# Designing a minibinder against YbeY

The target was the rRNA maturation RNase YbeY from Actinomycetota.

Target sequence: MAIEITNTSGQLVPSNELTSLITFSMAALKLNPECDLNVGFIDDEYMTELHIKWMDEPGSTDVLSFPMDMPENESDIVTLGDIMISPAFAEVQAKAAGHSSEHEIFILAIHGLLHIIGYDHADPAEERVMFALQEEIVENWKKTQ

Starting binder sequence: RLLFKDKNKPIALYPIGPKNIYRVAYTPEADLELVEEIIKELEERGLPYIVRKSKRKELKVYQ

Predicted complex (target, then binder):
Amino acid sequence: MAIEITNTSGQLVPSNELTSLITFSMAALKLNPECDLNVGFIDDEYMTELHIKWMDEPGSTDVLSFPMDMPENESDIVTLGDIMISPAFAEVQAKAAGHSSEHEIFILAIHGLLHIIGYDHADPAEERVMFALQEEIVENWKKTQ
Amino acid sequence: RLLFKDKNKPIALYPIGPKNIYRVAYTPEADLELVEEIIKELEERGLPYIVRKSKRKELKVYQ
């Protein structure tokens, strides 16, 4: 299977819906459906370890993305990378943002995918583009559900 | 990355999956002897792993 979703977080996550969303998103982004992508749901203890190691920042966070390869064309099959999400952290952020934990997880997964394929938010213009795209993808996918 | 104190851009080691499966990712610039040492250490500890070579010049993590 091209999309692998794993869960060691101790919380329930919307794995079936997320697989559907990522499949939709890969088609929208013109990625071969056979490209490999791993999404790991982890607890805050593991996320804290990763956050310190890779970002030199204390504490947990919501998502970390580990890109590997980008396809050169739609026929390429590559390992895109790994996306690690803390559903516990996402729950806190969803409450602050005024939407469901499920919606936050969807946004974070697409956020991670966009980073893997080269999007960034280093400045406000890039941020507006990336954040608009992740919202658009999730909302368009919801219309198909 | 691979080592908790080491931000090795040519080599990345981190846990993925539910059984503490480790990703071992490396770039063309990586020291292959170091990659082999990491793999041997994982094997000595009985830790499963998946190795992937990336075409990227460096491995970065995004938030």

All structures and binding changes described here were computed predictions of each variant's interface, not measurements.

## Around the binder's first two strands

Once P18K was introduced in the first trial, the binder was predicted to be neither tighter nor weaker. The loop proline had rested against the target's T6, which lysine only grazed, so that contact appeared to matter little. P18 stayed.

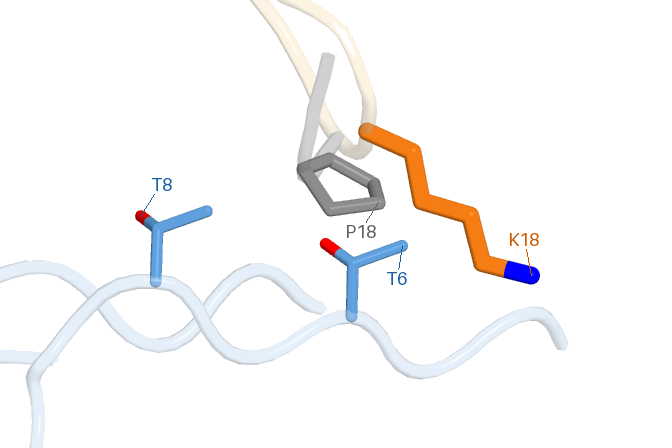
P18K beside target T6 and T8, with the old side chain gray, the new one orange and target residues blue. Dashes in these pictures mark polar contacts in a single prediction; only those that persist from model to model count as bonds in the text.

Versus the working design, I21T was predicted to bind better and was carried forward. Neither side chain at this second-strand position kept lasting contact with the target, so the contacts did not explain the gain.

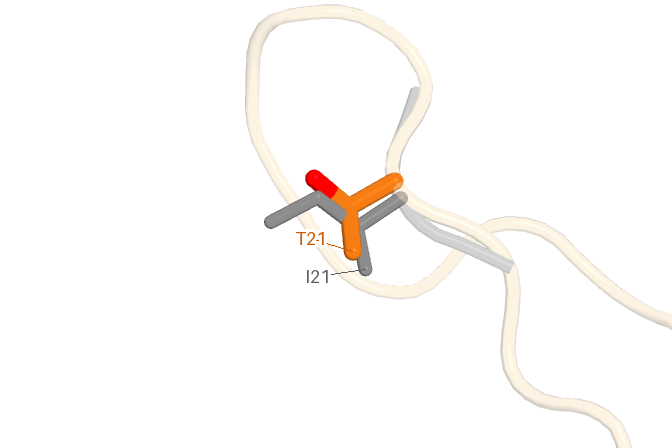
I21T, with no target residue close enough to be drawn.

## The binder's C-terminal loop

The computed outcome for K55H, compared with the working design, was a wash. The binder's backbone here was hydrogen-bonded to the target's D69. Histidine preserved that bond and added hydrogen bonding and packing with the same aspartate, to no net benefit. K55 stayed.

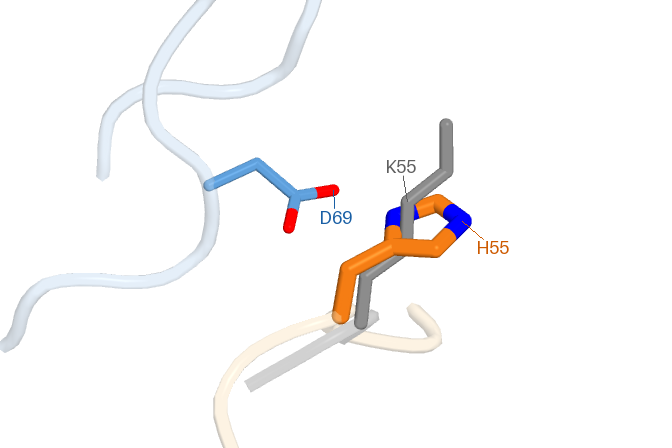
K55H beside target D69.

With V61Y, the binder became weaker in the prediction. Valine had nestled among the target's W54, M55, L64 and F66, whereas tyrosine retained only the aromatic partners. This hydrophobic pocket probably suited a compact side chain better than a long ring with a polar tip. Valine was kept.

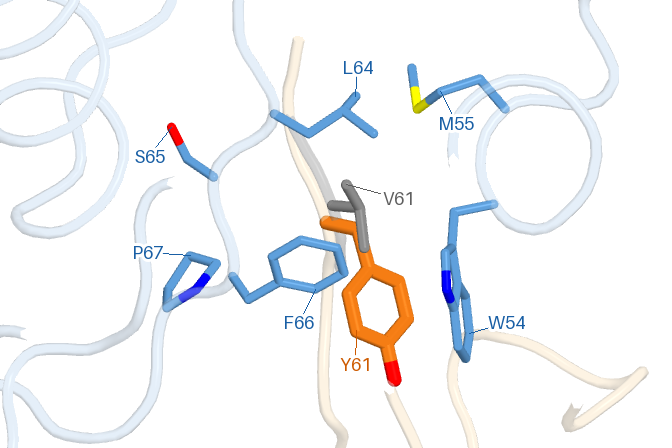
V61Y among target W54, M55, L64 and F66.

The combination of P15T, K53P and Q63A was predicted to bind worse than the working design and was dropped. On the binder's first strand, threonine traded proline's packing against target Y46 for a hydrogen bond. Position 53, on the third strand, only brushed target D69 before and after. At the terminus, alanine gave up glutamine's hydrogen bonds to target H51 and T61, its packing against T61 and L64, and the backbone bond to H121. Those losses were a plausible cause, but the trial could not separate the substitutions.

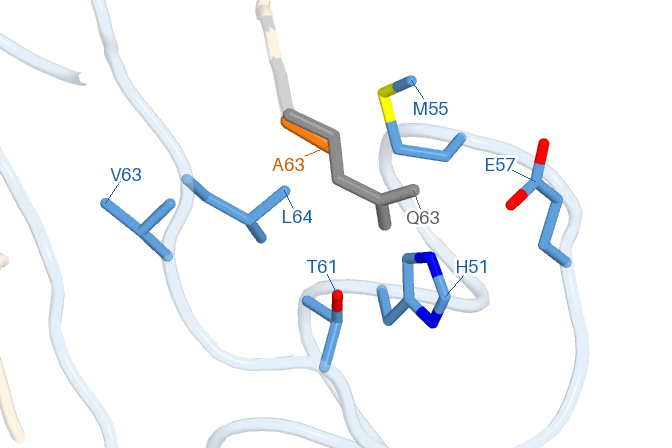
Q63A near target H51, T61 and L64.

For K55L, the predicted outcome was a loss, although the backbone bond to target D69 survived. Since lysine and histidine had served equally well, this position probably preferred a polar side chain beside the acidic aspartate. K55 again stayed.

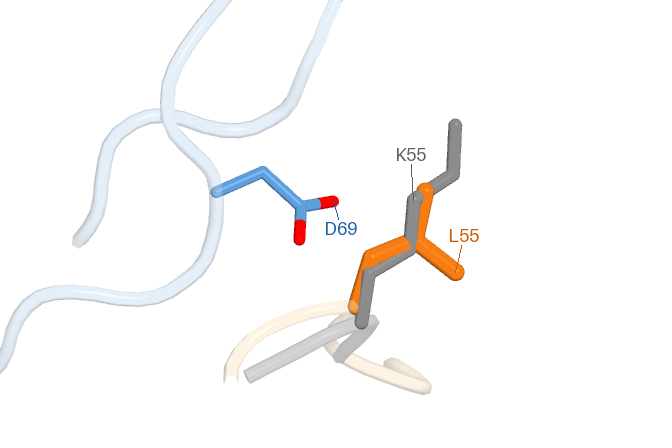
K55L beside target D69.

Introducing Q63Y weakened the modelled binding, and it was discarded. The backbone still bonded to target H111, H115 and H121, but tyrosine leaned against M55 and abandoned H51, T61 and L64. The terminal backbone bonds were evidently insufficient without a side chain that fitted, as glutamine's flexible amide did.

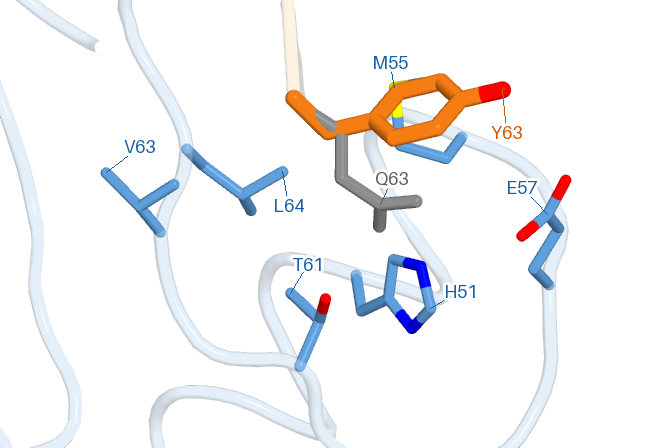
Q63Y near target H51, M55, T61 and L64.

## Around the target's M68, D82 and M84

Against the working design, R23M was expected to bind worse. Arginine, on the binder's second strand, had both lain against target M68 and formed a salt bridge with D82. Methionine reproduced only the packing. New contacts from binder I16 to target M84 and binder A25 to target M68 apparently could not replace the charge pair, so R23 remained.

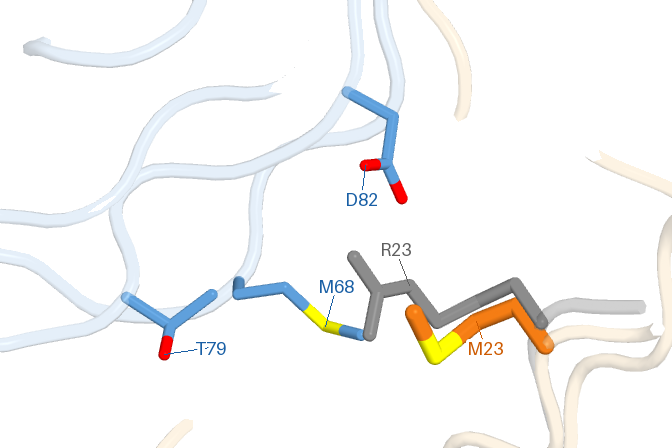
R23M near target M68, T79 and D82.

The predicted result of I16K, on the first strand, was a loss. Lysine gained a salt bridge with target E4 and contact with N38, but the backbone hydrogen bond to T6 disappeared, and binder R23 left target M68. The new charge pair seemed to cost more than it supplied, and isoleucine was retained.

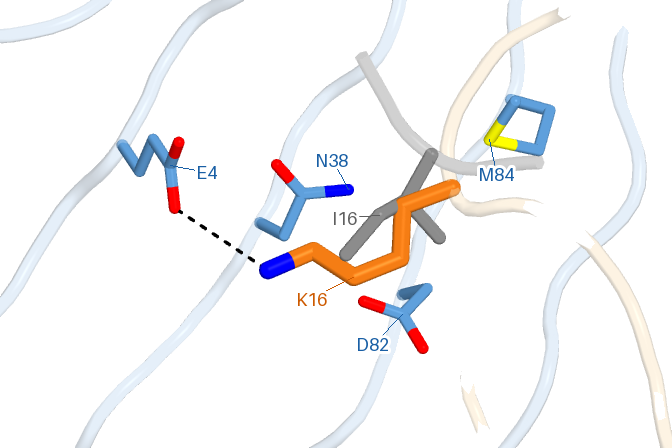
I16K near target E4, N38, D82 and M84.

Once S54W was introduced, the binder was predicted to be far weaker, and the substitution was rejected. The small loop serine had sat against target M68, hydrogen-bonding to its backbone and to D69. The variant could not be placed reliably on the target, so its contacts were unknown, but a bulky indole probably could not fit this close polar junction.

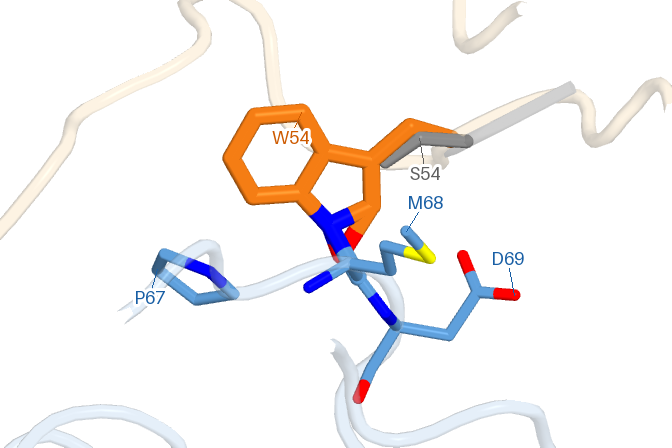
S54W beside target P67, M68 and D69.

## Around the target's W54 and P67

Versus the working design, A12L showed better predicted binding and was adopted. Alanine, on the first strand, had touched only target W54, while leucine also reached F66, probably covering more of this aromatic surface. Elsewhere, binder L2 met target E49 and K53, and the backbone of binder F4 bonded to that lysine, although some packing by binder S54 and R56 was lost.

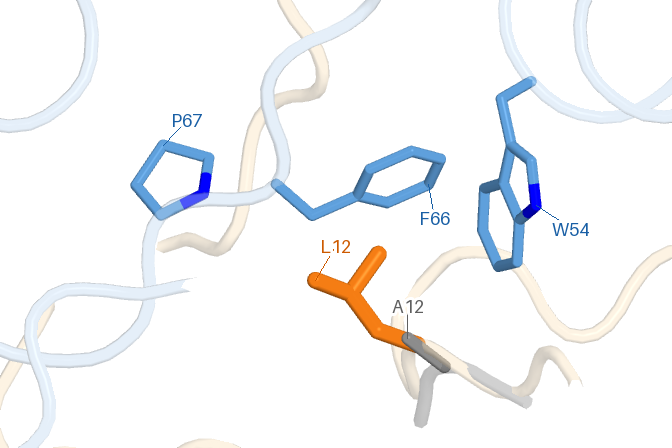
A12L near target W54, F66 and P67.

The computed outcome for K9I was a large loss, and it was set aside. The loop lysine had lain along target W54 and formed a salt bridge with D56, while isoleucine held no persistent contact. Binder R1 and L2 also lost contacts with the target helix carrying Y46, E49 and K53, suggesting a disturbance extending beyond the charge pair.

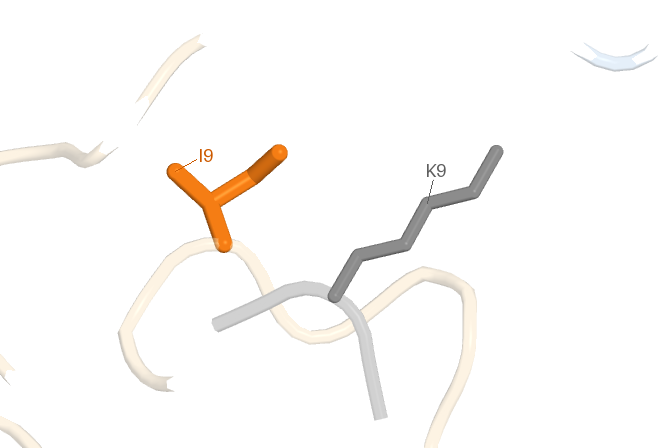
K9I, with the old binder laid onto the new pose and no target residue close enough to be drawn.

With L59Y, the modelled binding became far weaker, and leucine was kept. This loop residue had only skimmed target P67 and M68, yet the variant yielded no trustworthy binding arrangement. The contacts did not explain this, though tyrosine may have crowded the interface or distorted the loop.

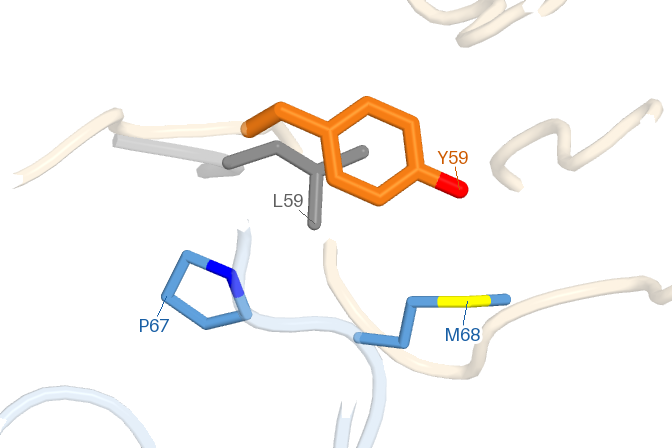
L59Y near target P67 and M68.

## The binder's terminus, third strand and N-terminal loop

Compared with the working design, Q63V was predicted to bind far worse and was dropped. Like tyrosine, valine met target M55 and lacked the hydrogen bonds to H51 and T61. The backbone bond to H121 also went, as did contacts from binder L2 and K9. Every replacement tried here had lost the same side-chain bonds, pointing to glutamine's amide as the valuable feature.

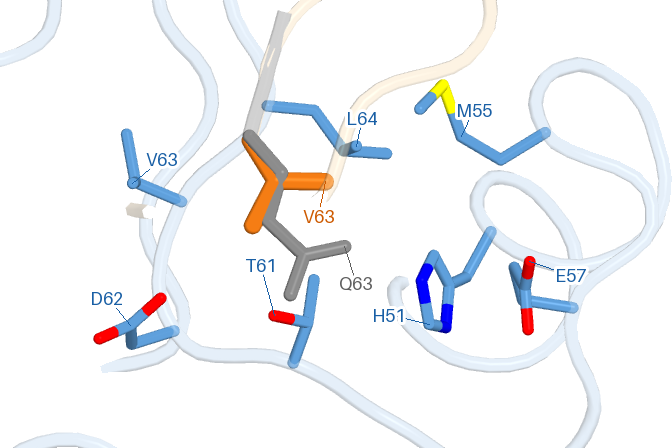
Q63V near target H51, M55, T61 and L64.

The predicted outcome for K53R was a wash. Both positively charged side chains made only glancing contact with target D69, consistent with a peripheral position on the third strand. Lysine stayed.

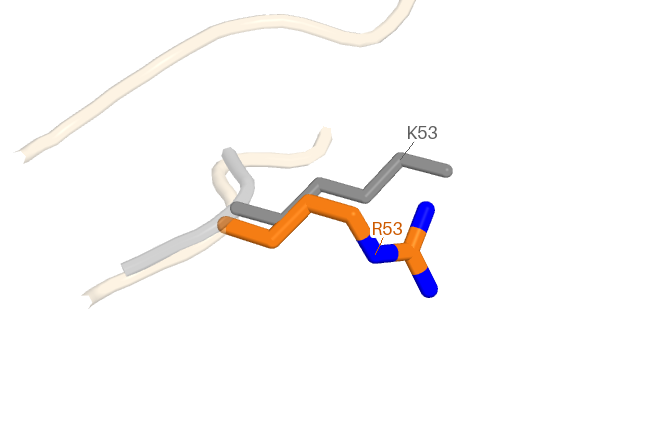
K53R, with no target residue close enough to be drawn.

Once F4Y, E37K and R52Q were introduced together, the binder was predicted to be tighter, and all were carried forward. In the N-terminal loop, tyrosine lost the backbone bond to target K53 and only brushed K53 and W54. Position 37, in the binder's helix, had no sustained target contact in either form. On the third strand, glutamine preserved arginine's packing against target M68 and T79 and its hydrogen bond to T79.

Meanwhile, binder R1 formed a salt bridge with target E49, and binder L3 settled against E49 and L50 as L2 withdrew. This rearrangement may have helped, but no single substitution could be credited. Binder K9 lost its salt bridge to target D56, so that pairing appeared dispensable here.

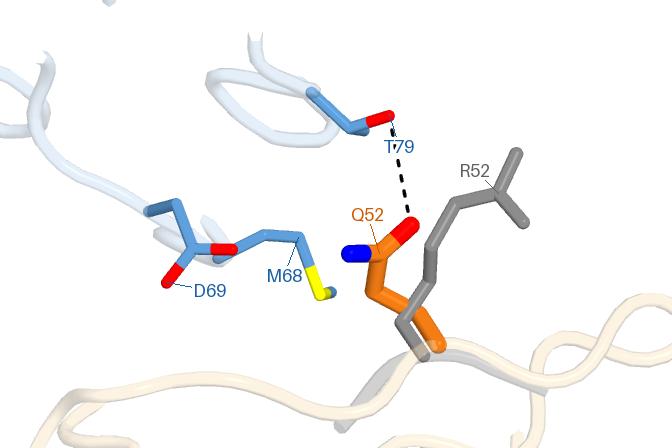
R52Q near target M68, D69 and T79.

Versus the working design, P10N was predicted to bind better and was kept. Neither residue at this loop position engaged the target consistently, but binder Y14 gained contact with target M68. Removing proline's backbone constraint may have let the neighboring strand seat better.

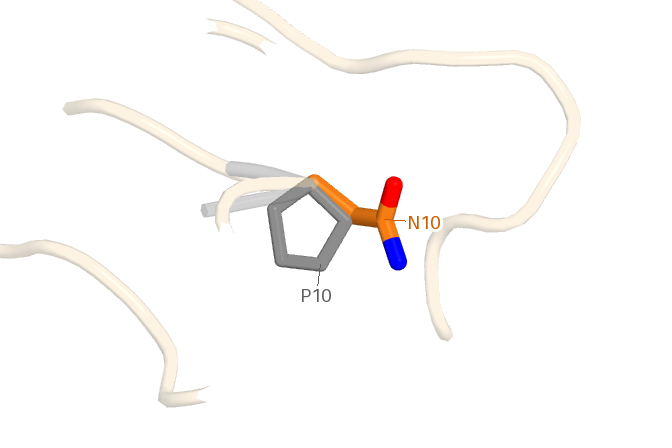
P10N, with no target residue close enough to be drawn.

## The assembled interface

The best design carried F4Y, P10N, A12L, I21T, E37K and R52Q. It was predicted to bind far better than the starting binder, with a confidently modelled interface.

Final binder sequence: RLLYKDKNKNILLYPIGPKNTYRVAYTPEADLELVEKIIKELEERGLPYIVQKSKRKELKVYQ

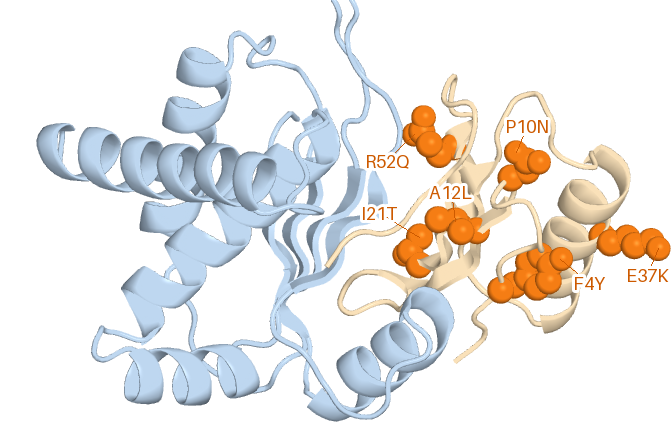
The final complex, with the target pale blue, the binder pale orange and side chains differing from the start as orange spheres.

## What YbeY wants from a binder

The predictions favored hydrophobic cover for the target's W54 and F66, supplied by leucine at binder position 12, compact valine at 61 and the ring of Y14. The binder's R1, L3 and K5 extended this cover along the adjoining target helix, with R1 pairing with E49.

The favored polar anchors were glutamine at binder position 63 for target H51 and T61, arginine at 23 for D82, and small serine at 54 for the M68 backbone and D69. Binder position 55 accepted lysine or histidine, and position 52 reached target T79 with either arginine or glutamine. Backbone hydrogen bonds from binder Y62 to target S65, and from binder Q63 to target H111, H115 and H121, secured the tail.

The predictions disfavored large aromatic replacements at binder positions 54, 59, 61 and 63, hydrophobic replacements at 9, 23, 55 and 63, and lysine at 16. They also favored T21 and N10, which lacked stable target contacts, so positions outside the interface deserved attention too.